# Fitting a helical minibinder to an ArsR family regulator

How does a small protein grip a surface that offers so little grease? On our target, an ArsR family transcriptional regulator from Chloroflexota, the site mixed arginines and small polar residues with a few hydrophobic side chains. Water serves polar groups well, so a binder has to repay whatever hydration it strips away.

The target sequence was: MKDKQLYQIHAEICQTLTNPIRLQIIDQLRDGEKSVTQMVEAMDAPQGTVSRHLSVMRAKGVVVPRREGSSVYYSLGSPRILAAYDQMHEFALEYLMAQSELLAPA

The starting 65-residue minibinder was: SKEILEKMKEDFIETLKNVEPEDRKFFFDSFVYDFTLTAIETGALEPWADEMDEVFDFMNEQINQ

In silico complex, binder last:
């Protein structure tokens, strides 16, 4: 059963995917959880930026934290998140290839 | 906003004194989450993103001391 509330929730979840840093975080987590430090090092990005984006994603359940000792780990909230990312990524590649053909010299 | 940023830094440093070293990363993560949620609820996230990131970087440096 679909209603206006479900479309709104769906849109809000999609908004978490509309930022390059957050897309990179999804890609970092594809094979399992990572600590915030591991993601910062892998992405070569500022700690504060990564931490803020993780918080935005956590607010919608796209990522979930887990504490282990003195470290905090994050994982994707559902395998469906990765599946959606992969499909959109494939479309983005098709778009890029089509764009390059339109701009290529005759 | 400089005054707000300095207040945040001072408050974080003071609170950190009461946090055991092994708890500091979890405390930092929780602090960033709570503050980000507030920024979302008040519409402040997008206008203040860069400043928030700078403050969060400062805070992260403090937890490693």
């Amino acid at each position: 059963m679909k209603d206006k509330q479900l479309y709104q929730i769906h849109a809000e979840i999609c908004q978490t995917l509309t930022n390059p840093i957050r897309l990179q975080i999804i890609d970092q987590l594809r094979d399992g959880e990572k600590s915030v430090t591991q993601m910062v090092e892998a992405m070569d990005a500022p700690q504060g930026t990564v931490s803020r984006h993780l918080s935005v994603m956590r607010a919608k359940g796209v990522v979930v934290p887990r504490r282990e000792g003195s470290s905090v780990y994050y994982s994707l909230g559902s395998p469906r998140i990765l599946a959606a990312y992969d499909q959109m990524h494939e479309f983005a590649l098709e778009y890029l290839m089509a764009q390059s053909e339109l701009l290529a010299p005759a | 906003s400089k005054e707000i940023l300095e207040k945040m830094k001072e408050d974080f440093i003071e609170t950190l004194k009461n946090v055991e070293p092994e708890d500091r990363k979890f405390f930092f993560d929780s602090f960033v989450y709570d503050f980000t949620l507030t920024a979302i609820e008040t519409g402040a996230l997008e206008p203040w993103a860069d400043e928030m990131d700078e403050v969060f970087d400062f805070m992260n440096e403090q937890i490693n001391q």

Every structure and every effect on binding here was computed, not measured. A script chose the mutations, and each mutant was compared with the best design so far, which I will call the reference.

## Helix 2 and its neighbours on helix 3

Consider p.Glu22Tyr/p.Thr36Ser/p.Asp57Gln. Relative to the reference, predicted affinity was greatly lowered. In the starting binder, Glu22 made a backbone hydrogen bond to target Arg67, Thr36 rested on target Ser55, and Asp57 hydrogen-bonded to the backbone of target Gln47 and Gly48. The mutant could not be placed reliably, and no single mutation could be blamed.

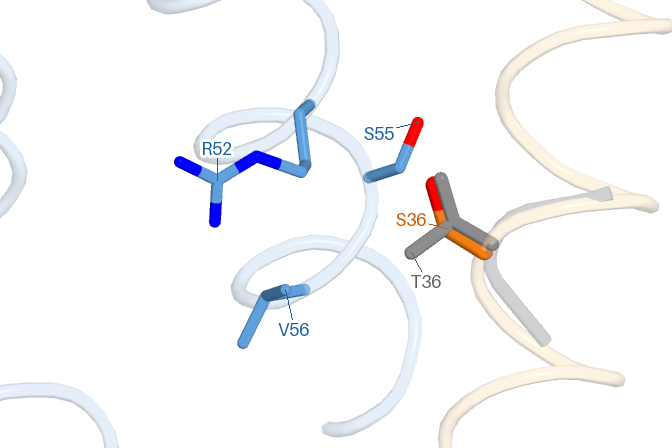
Here p.Thr36Ser is laid onto the earlier pose, with the old side chain gray, the new one orange, and target Arg52, Ser55 and Val56 blue. Throughout, dashed lines are the polar contacts of just the one model drawn; a bond that most other predictions lack is treated as absent in the text.

The combination p.Phe28Tyr/p.Tyr33Arg/p.Ala49Leu appeared to impair modelled binding severely. Binder Tyr33 had lain across target Ser55, Arg58 and Ala59, while the other two positions only grazed the target. An arginine beside target Arg58 might have been repelled, but with three mutations and no trustworthy pose, that remained a guess.

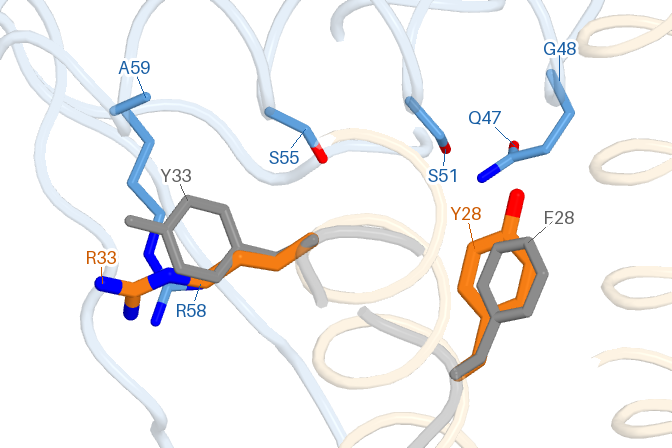
Mutations p.Tyr33Arg/p.Phe28Tyr are overlaid on the earlier pose near target Gln47, Ser51, Ser55, Arg58 and Ala59.

On its own, p.Phe26Ile was expected to lower affinity sharply. The binder's phenylalanine had leaned against target Arg67 and Val72, and with isoleucine no dependable arrangement emerged. Both side chains are hydrophobic, so I would infer that shape mattered here.

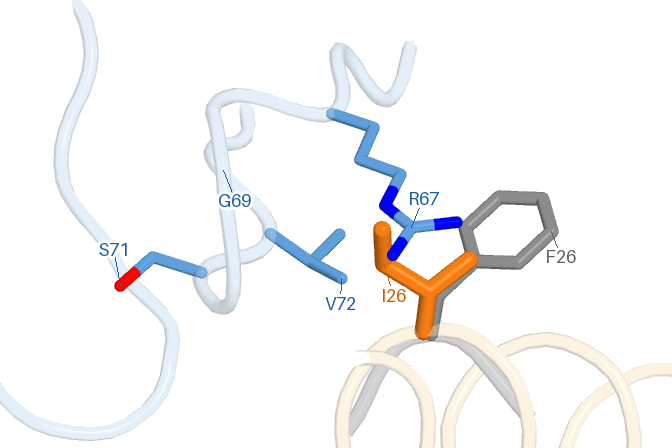
Mutation p.Phe26Ile is superimposed on the earlier pose beside target Arg67 and Val72.

Next came p.Ala49Trp; relative to the reference, predicted binding deteriorated. Alanine had hardly reached target Arg52, whereas tryptophan pressed against it. However, binder Leu45 lost its contact with that arginine, and binder Asp53 its packing against target Gly48. The large ring may have displaced more than it supplied.

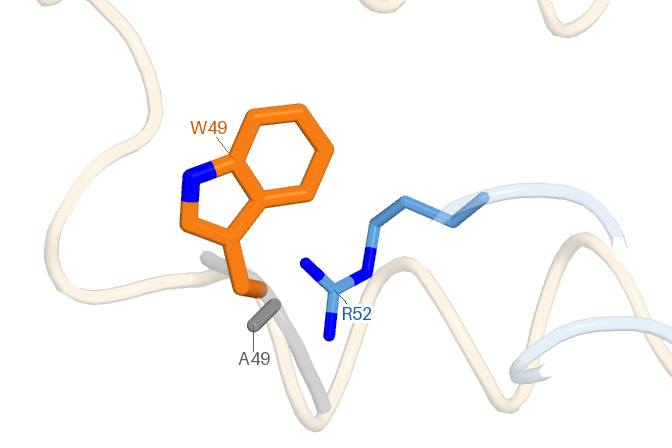
Mutation p.Ala49Trp is shown with target Arg52.

Now take p.Phe26Asp. Computed affinity fell steeply. A short carboxylate replaced the ring that had covered target Arg67 and Val72. You might have hoped for a salt bridge to the arginine, but no reliable pose was found, suggesting that opposite charge alone could not substitute for packing.

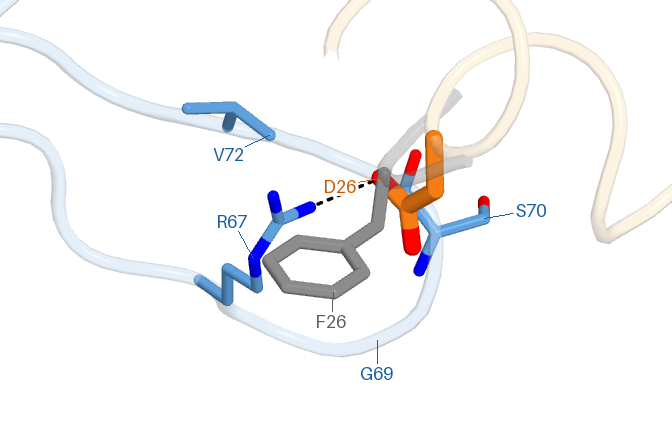
Mutation p.Phe26Asp appears with target Arg67, Gly69, Ser70 and Val72.

In the prediction, p.Asp57Arg appeared to impair binding badly. The aspartate's hydrogen bonds to the backbone of target Gln47 and Gly48 gave way to a glancing contact with that glycine, and binder Phe56 no longer packed against it. These target residues began a helix, where exposed backbone NH groups generally welcome a carboxylate. Arginine, a hydrogen-bond donor, probably could not fill that role.

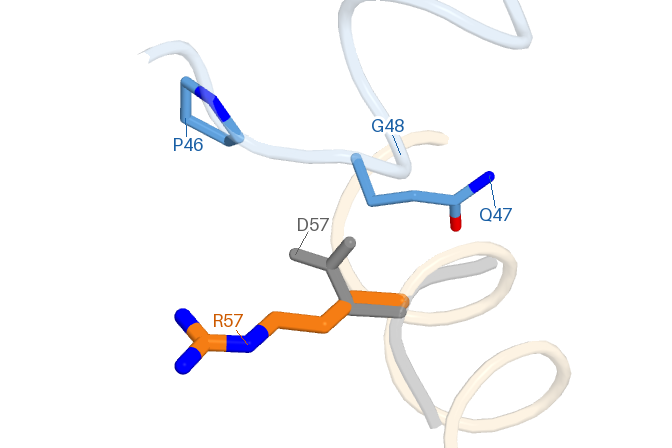
Mutation p.Asp57Arg is drawn with target Pro46, Gln47 and Gly48.

## The edges of the interface

In the binder, p.Ile40Tyr was expected to lower affinity. Isoleucine had brushed target Val56, while tyrosine instead skimmed target Gln15 and Lys60. Such faint contacts did not readily explain the loss.

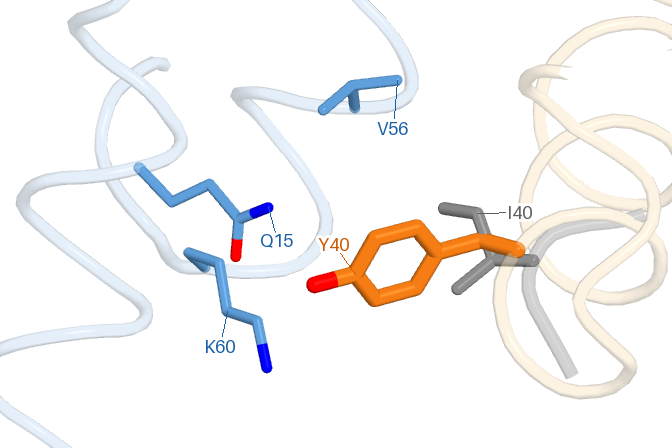
Mutation p.Ile40Tyr is seen with target Gln15, Val56 and Lys60.

For p.Leu37Trp/p.Ile40Gly/p.Asp57Ile, predicted binding deteriorated drastically, leaving no credible pose. Binder Leu37, which had sat against target Ala59, became much bulkier. Glycine, a poor helix former, entered helix 2, and position 57 lost the carboxylate suited to the target's backbone. Any of these could have contributed, and the starting design remained the reference.

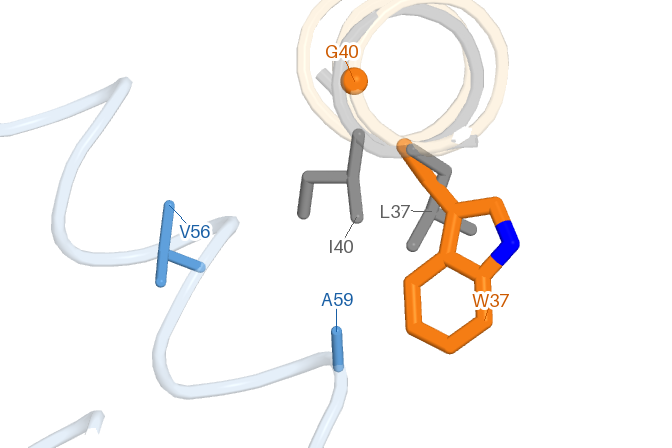
Mutations p.Leu37Trp/p.Ile40Gly are laid onto the earlier pose by target Val56 and Ala59.

Consider p.Asn60Tyr. Predicted affinity was raised, and this mutant became the reference. Near the end of binder helix 3, both asparagine and tyrosine lay against target Gln47. The partner was unchanged, but an aromatic ring plausibly gave the glutamine a broader surface to rest on.

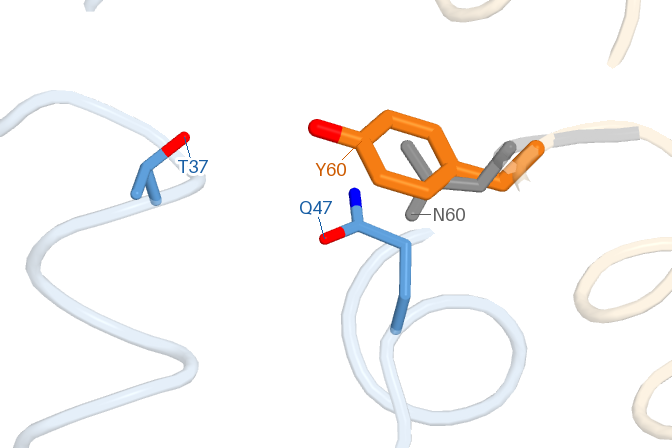
Mutation p.Asn60Tyr is shown beside target Thr37 and Gln47.

On that background, p.Phe26Ala appeared to impair modelled binding. Alanine lost the packing against target Arg67 and kept only a marginal contact with target Val72. A methyl group was presumably too small to cover this patch.

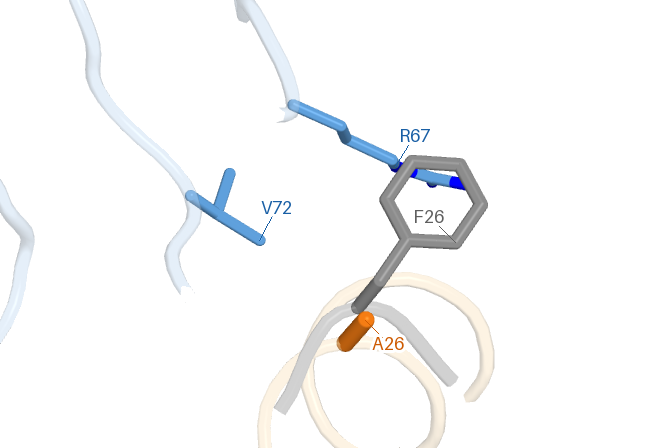
Mutation p.Phe26Ala appears beside target Arg67 and Val72.

Together, p.Lys25Thr/p.Phe26Pro/p.Ser30Glu were expected to leave affinity about intact. Binder position 25 stayed peripheral, proline nestled against target Arg67, Ser70 and Val72, and glutamate formed a salt bridge with target Arg58 where serine had made no lasting contact. Proline's compact ring may have replaced the aromatic packing, or the new bridge may have offset a loss. These possibilities were not separated, and the mutations were not kept.

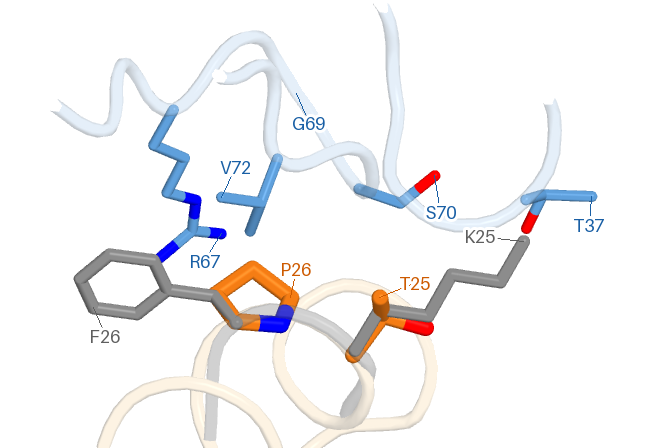
Mutations p.Phe26Pro/p.Lys25Thr are drawn with target Thr37, Arg67, Ser70 and Val72.

## Behind the interface and around target Arg52

Then came p.Met8Ala; relative to the reference, computed binding improved. Neither side chain, on binder helix 1, made a persistent contact with the target, so the contacts offered no explanation. An effect on the binder's own fold was conceivable. The mutation was carried forward with Tyr60.

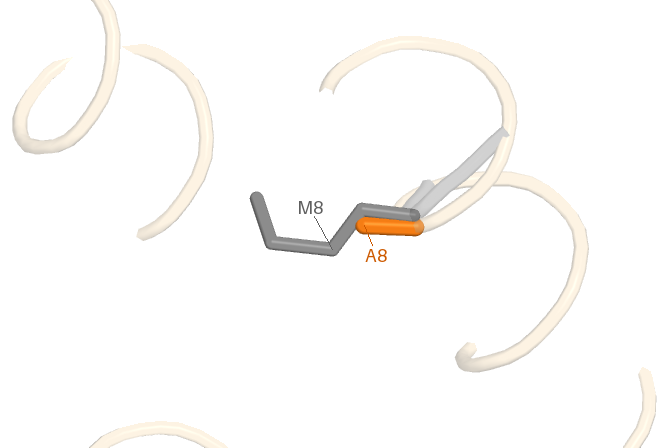
Mutation p.Met8Ala is shown with no target residue near enough to draw.

Take p.Leu45Glu/p.Trp48Met/p.Phe58Trp. Predicted affinity rose, and all three mutations joined the reference. Binder Leu45 had simply touched target Arg52, whereas glutamate formed a salt bridge with it and also packed against target Val56. Elsewhere, binder Phe28 settled onto target Gln47. The charge pair was an attractive explanation, but it was never tested alone, and binder positions 48 and 58, without regular target contacts before or after, might have acted indirectly.

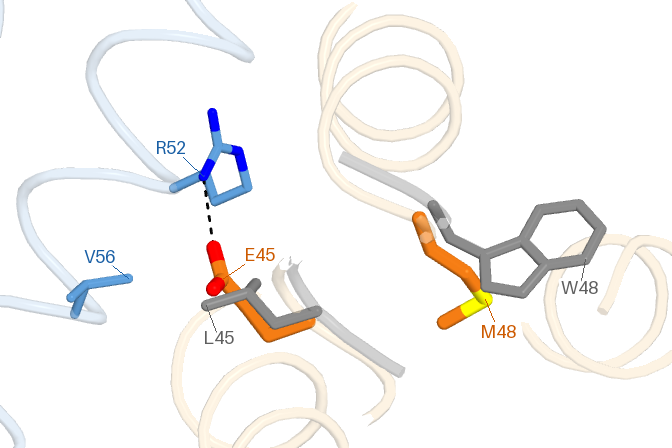
Mutations p.Leu45Glu/p.Trp48Met are seen with target Arg52 and Val56.

## The middle of the binding face and its surroundings

In the model, p.Thr36His appeared to impair binding greatly. Histidine kept threonine's contact with target Ser55 and added target Val56. Meanwhile, binder Phe28, Ile40 and Asp53 lost their packing against target Gln47, Val56 and Gly48, respectively. Such scattered losses suggested that a larger residue in the middle had wedged the surfaces apart.

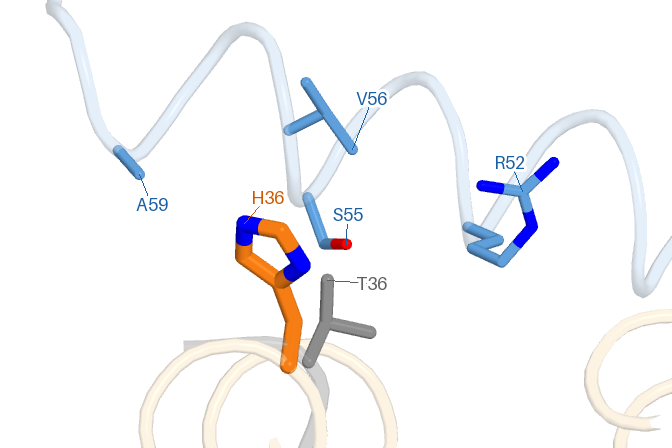
Mutation p.Thr36His appears with target Arg52, Ser55, Val56 and Ala59.

The mutation p.Asp29Gln was expected to leave affinity essentially intact. Aspartate had made a salt bridge with target Arg58 and a hydrogen bond to target Tyr74. Glutamine gave up both, stayed against target Val72, reached target Val36 and hydrogen-bonded to target Ser51. Binder Glu22 and Phe28 also lost contacts. The new interactions may have compensated, but the reference kept its aspartate.

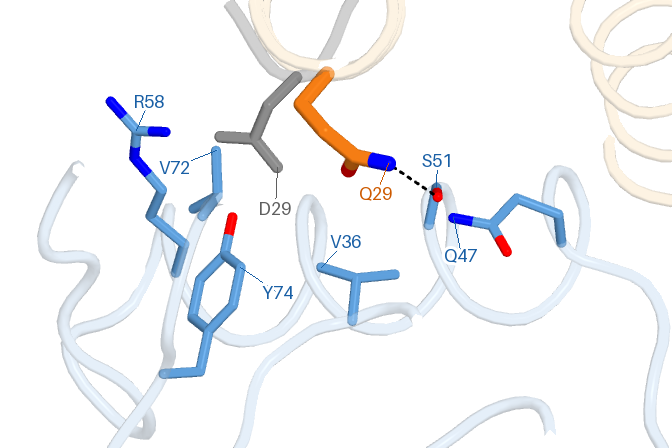
Mutation p.Asp29Gln is drawn among target Val36, Ser51, Arg58, Val72 and Tyr74.

With p.Phe28Trp, predicted binding deteriorated. Tryptophan retained phenylalanine's contacts with target Gln47 and Ser51 and added target Gly48, but the backbone hydrogen bond between binder Glu22 and target Arg67 disappeared. Accommodating the wider ring perhaps shifted binder helix 2.

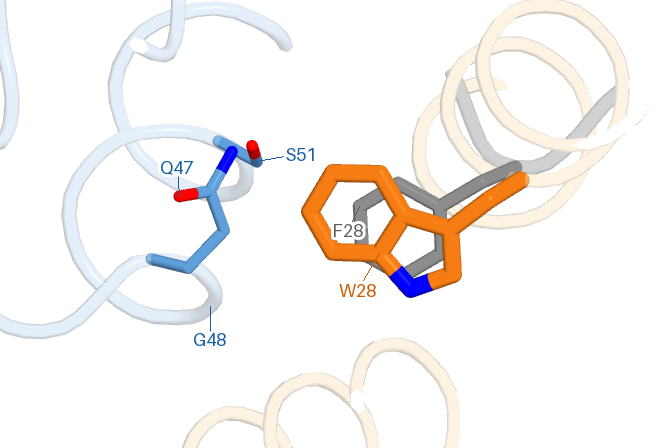
Mutation p.Phe28Trp is shown with target Gln47, Gly48 and Ser51.

Consider p.Asp53Tyr. Computed affinity was lowered by a wide margin. Aspartate had fitted against target Gly48, Thr49 and Arg52, hydrogen-bonding to the threonine and forming a salt bridge with the arginine. Tyrosine made hydrogen bonds to target Arg52 and His53, but the charge pair was gone, and binder Glu22, Phe28 and Ile40 all lost contacts. This spot seemed to favor something short and negative.

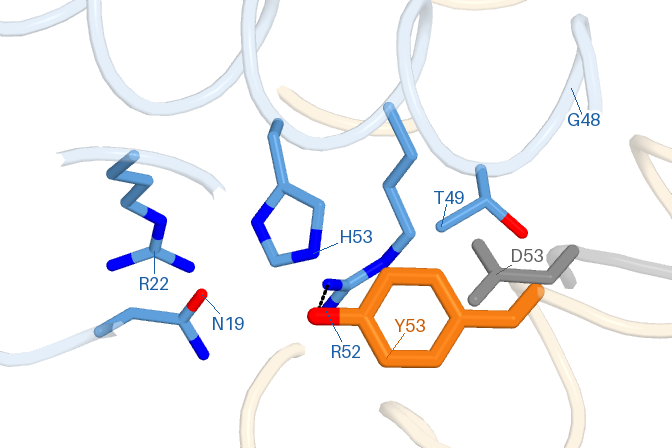
Mutation p.Asp53Tyr is seen among target Gly48, Thr49, Arg52 and His53.

The mutation p.Val32Thr appeared to have no real effect on modelled binding, and it was not retained. Valine had rested on target Ser51, while threonine only grazed target Ser55. The two have nearly the same shape, which may explain why the added polarity was tolerated.

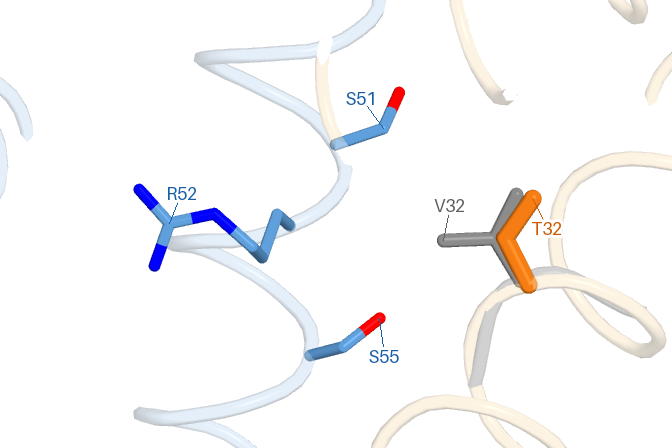
Mutation p.Val32Thr appears with target Ser51, Arg52 and Ser55.

In the binder, p.Glu20Lys was expected to leave affinity much as it was. This loop position had no stable target contact with either charge, so the reversal probably mattered little to the interface. The reference stayed in place.

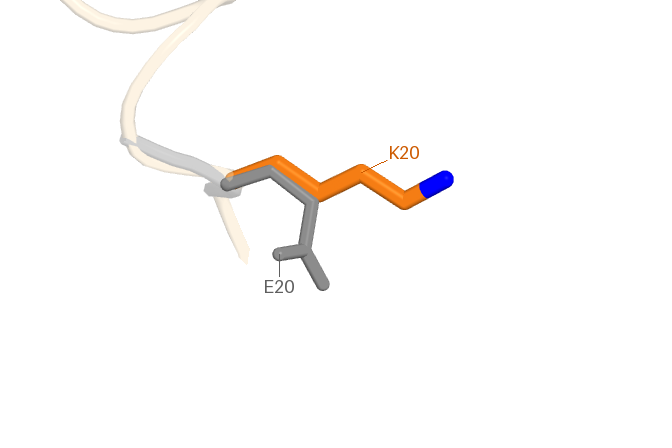
Mutation p.Glu20Lys is shown without target residues, none being close enough to draw.

## What this surface asked of a binder

The best design overall carried p.Met8Ala/p.Leu45Glu/p.Trp48Met/p.Phe58Trp/p.Asn60Tyr. It was predicted to bind far better than the start, through a confidently modelled interface.

Its sequence was: SKEILEKAKEDFIETLKNVEPEDRKFFFDSFVYDFTLTAIETGAEEPMADEMDEVFDWMYEQINQ

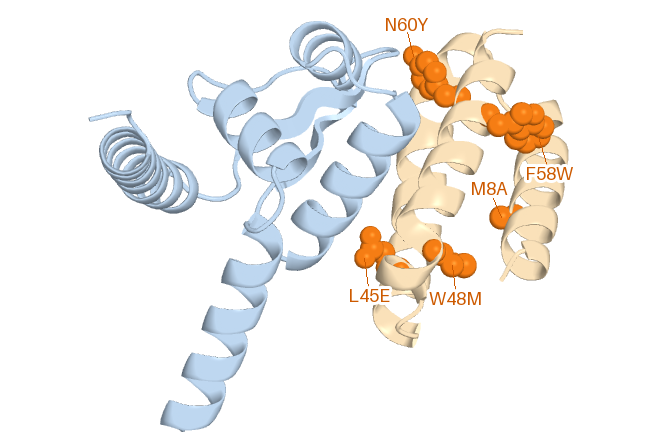
The whole final complex shows the target in pale blue and the binder in pale orange, with side chains that differ from the start as orange spheres.

So what did the predictions favor? On binder helix 3, they favored well-placed carboxylates: Asp53 against target Thr49 and Arg52, and Asp57 at the backbone of target Gln47 and Gly48. Binder Glu45 also paired with target Arg52, although its benefit was seen only alongside Met48 and Trp58. Tyrosine was preferred to asparagine at binder position 60, against target Gln47, and alanine to methionine at position 8, away from the interface.

On binder helix 2, they favored Phe26 over target Arg67 and Val72, with proline tolerated in one combination, as well as Phe28 beside target Gln47 and Ser51 and a compact Thr36 against target Ser55. Binder Tyr33 spanned target Ser55, Arg58 and Ala59, but was never changed alone. Binder positions 29 and 32 allowed modest polar substitutions.

The predictions argued against replacing binder Asp53 or Asp57, against isoleucine, aspartate or alanine at position 26, and against extra bulk at positions 28, 36, 40 and 49. On this surface, a larger side chain often gained a contact of its own while the binder lost others that it already had.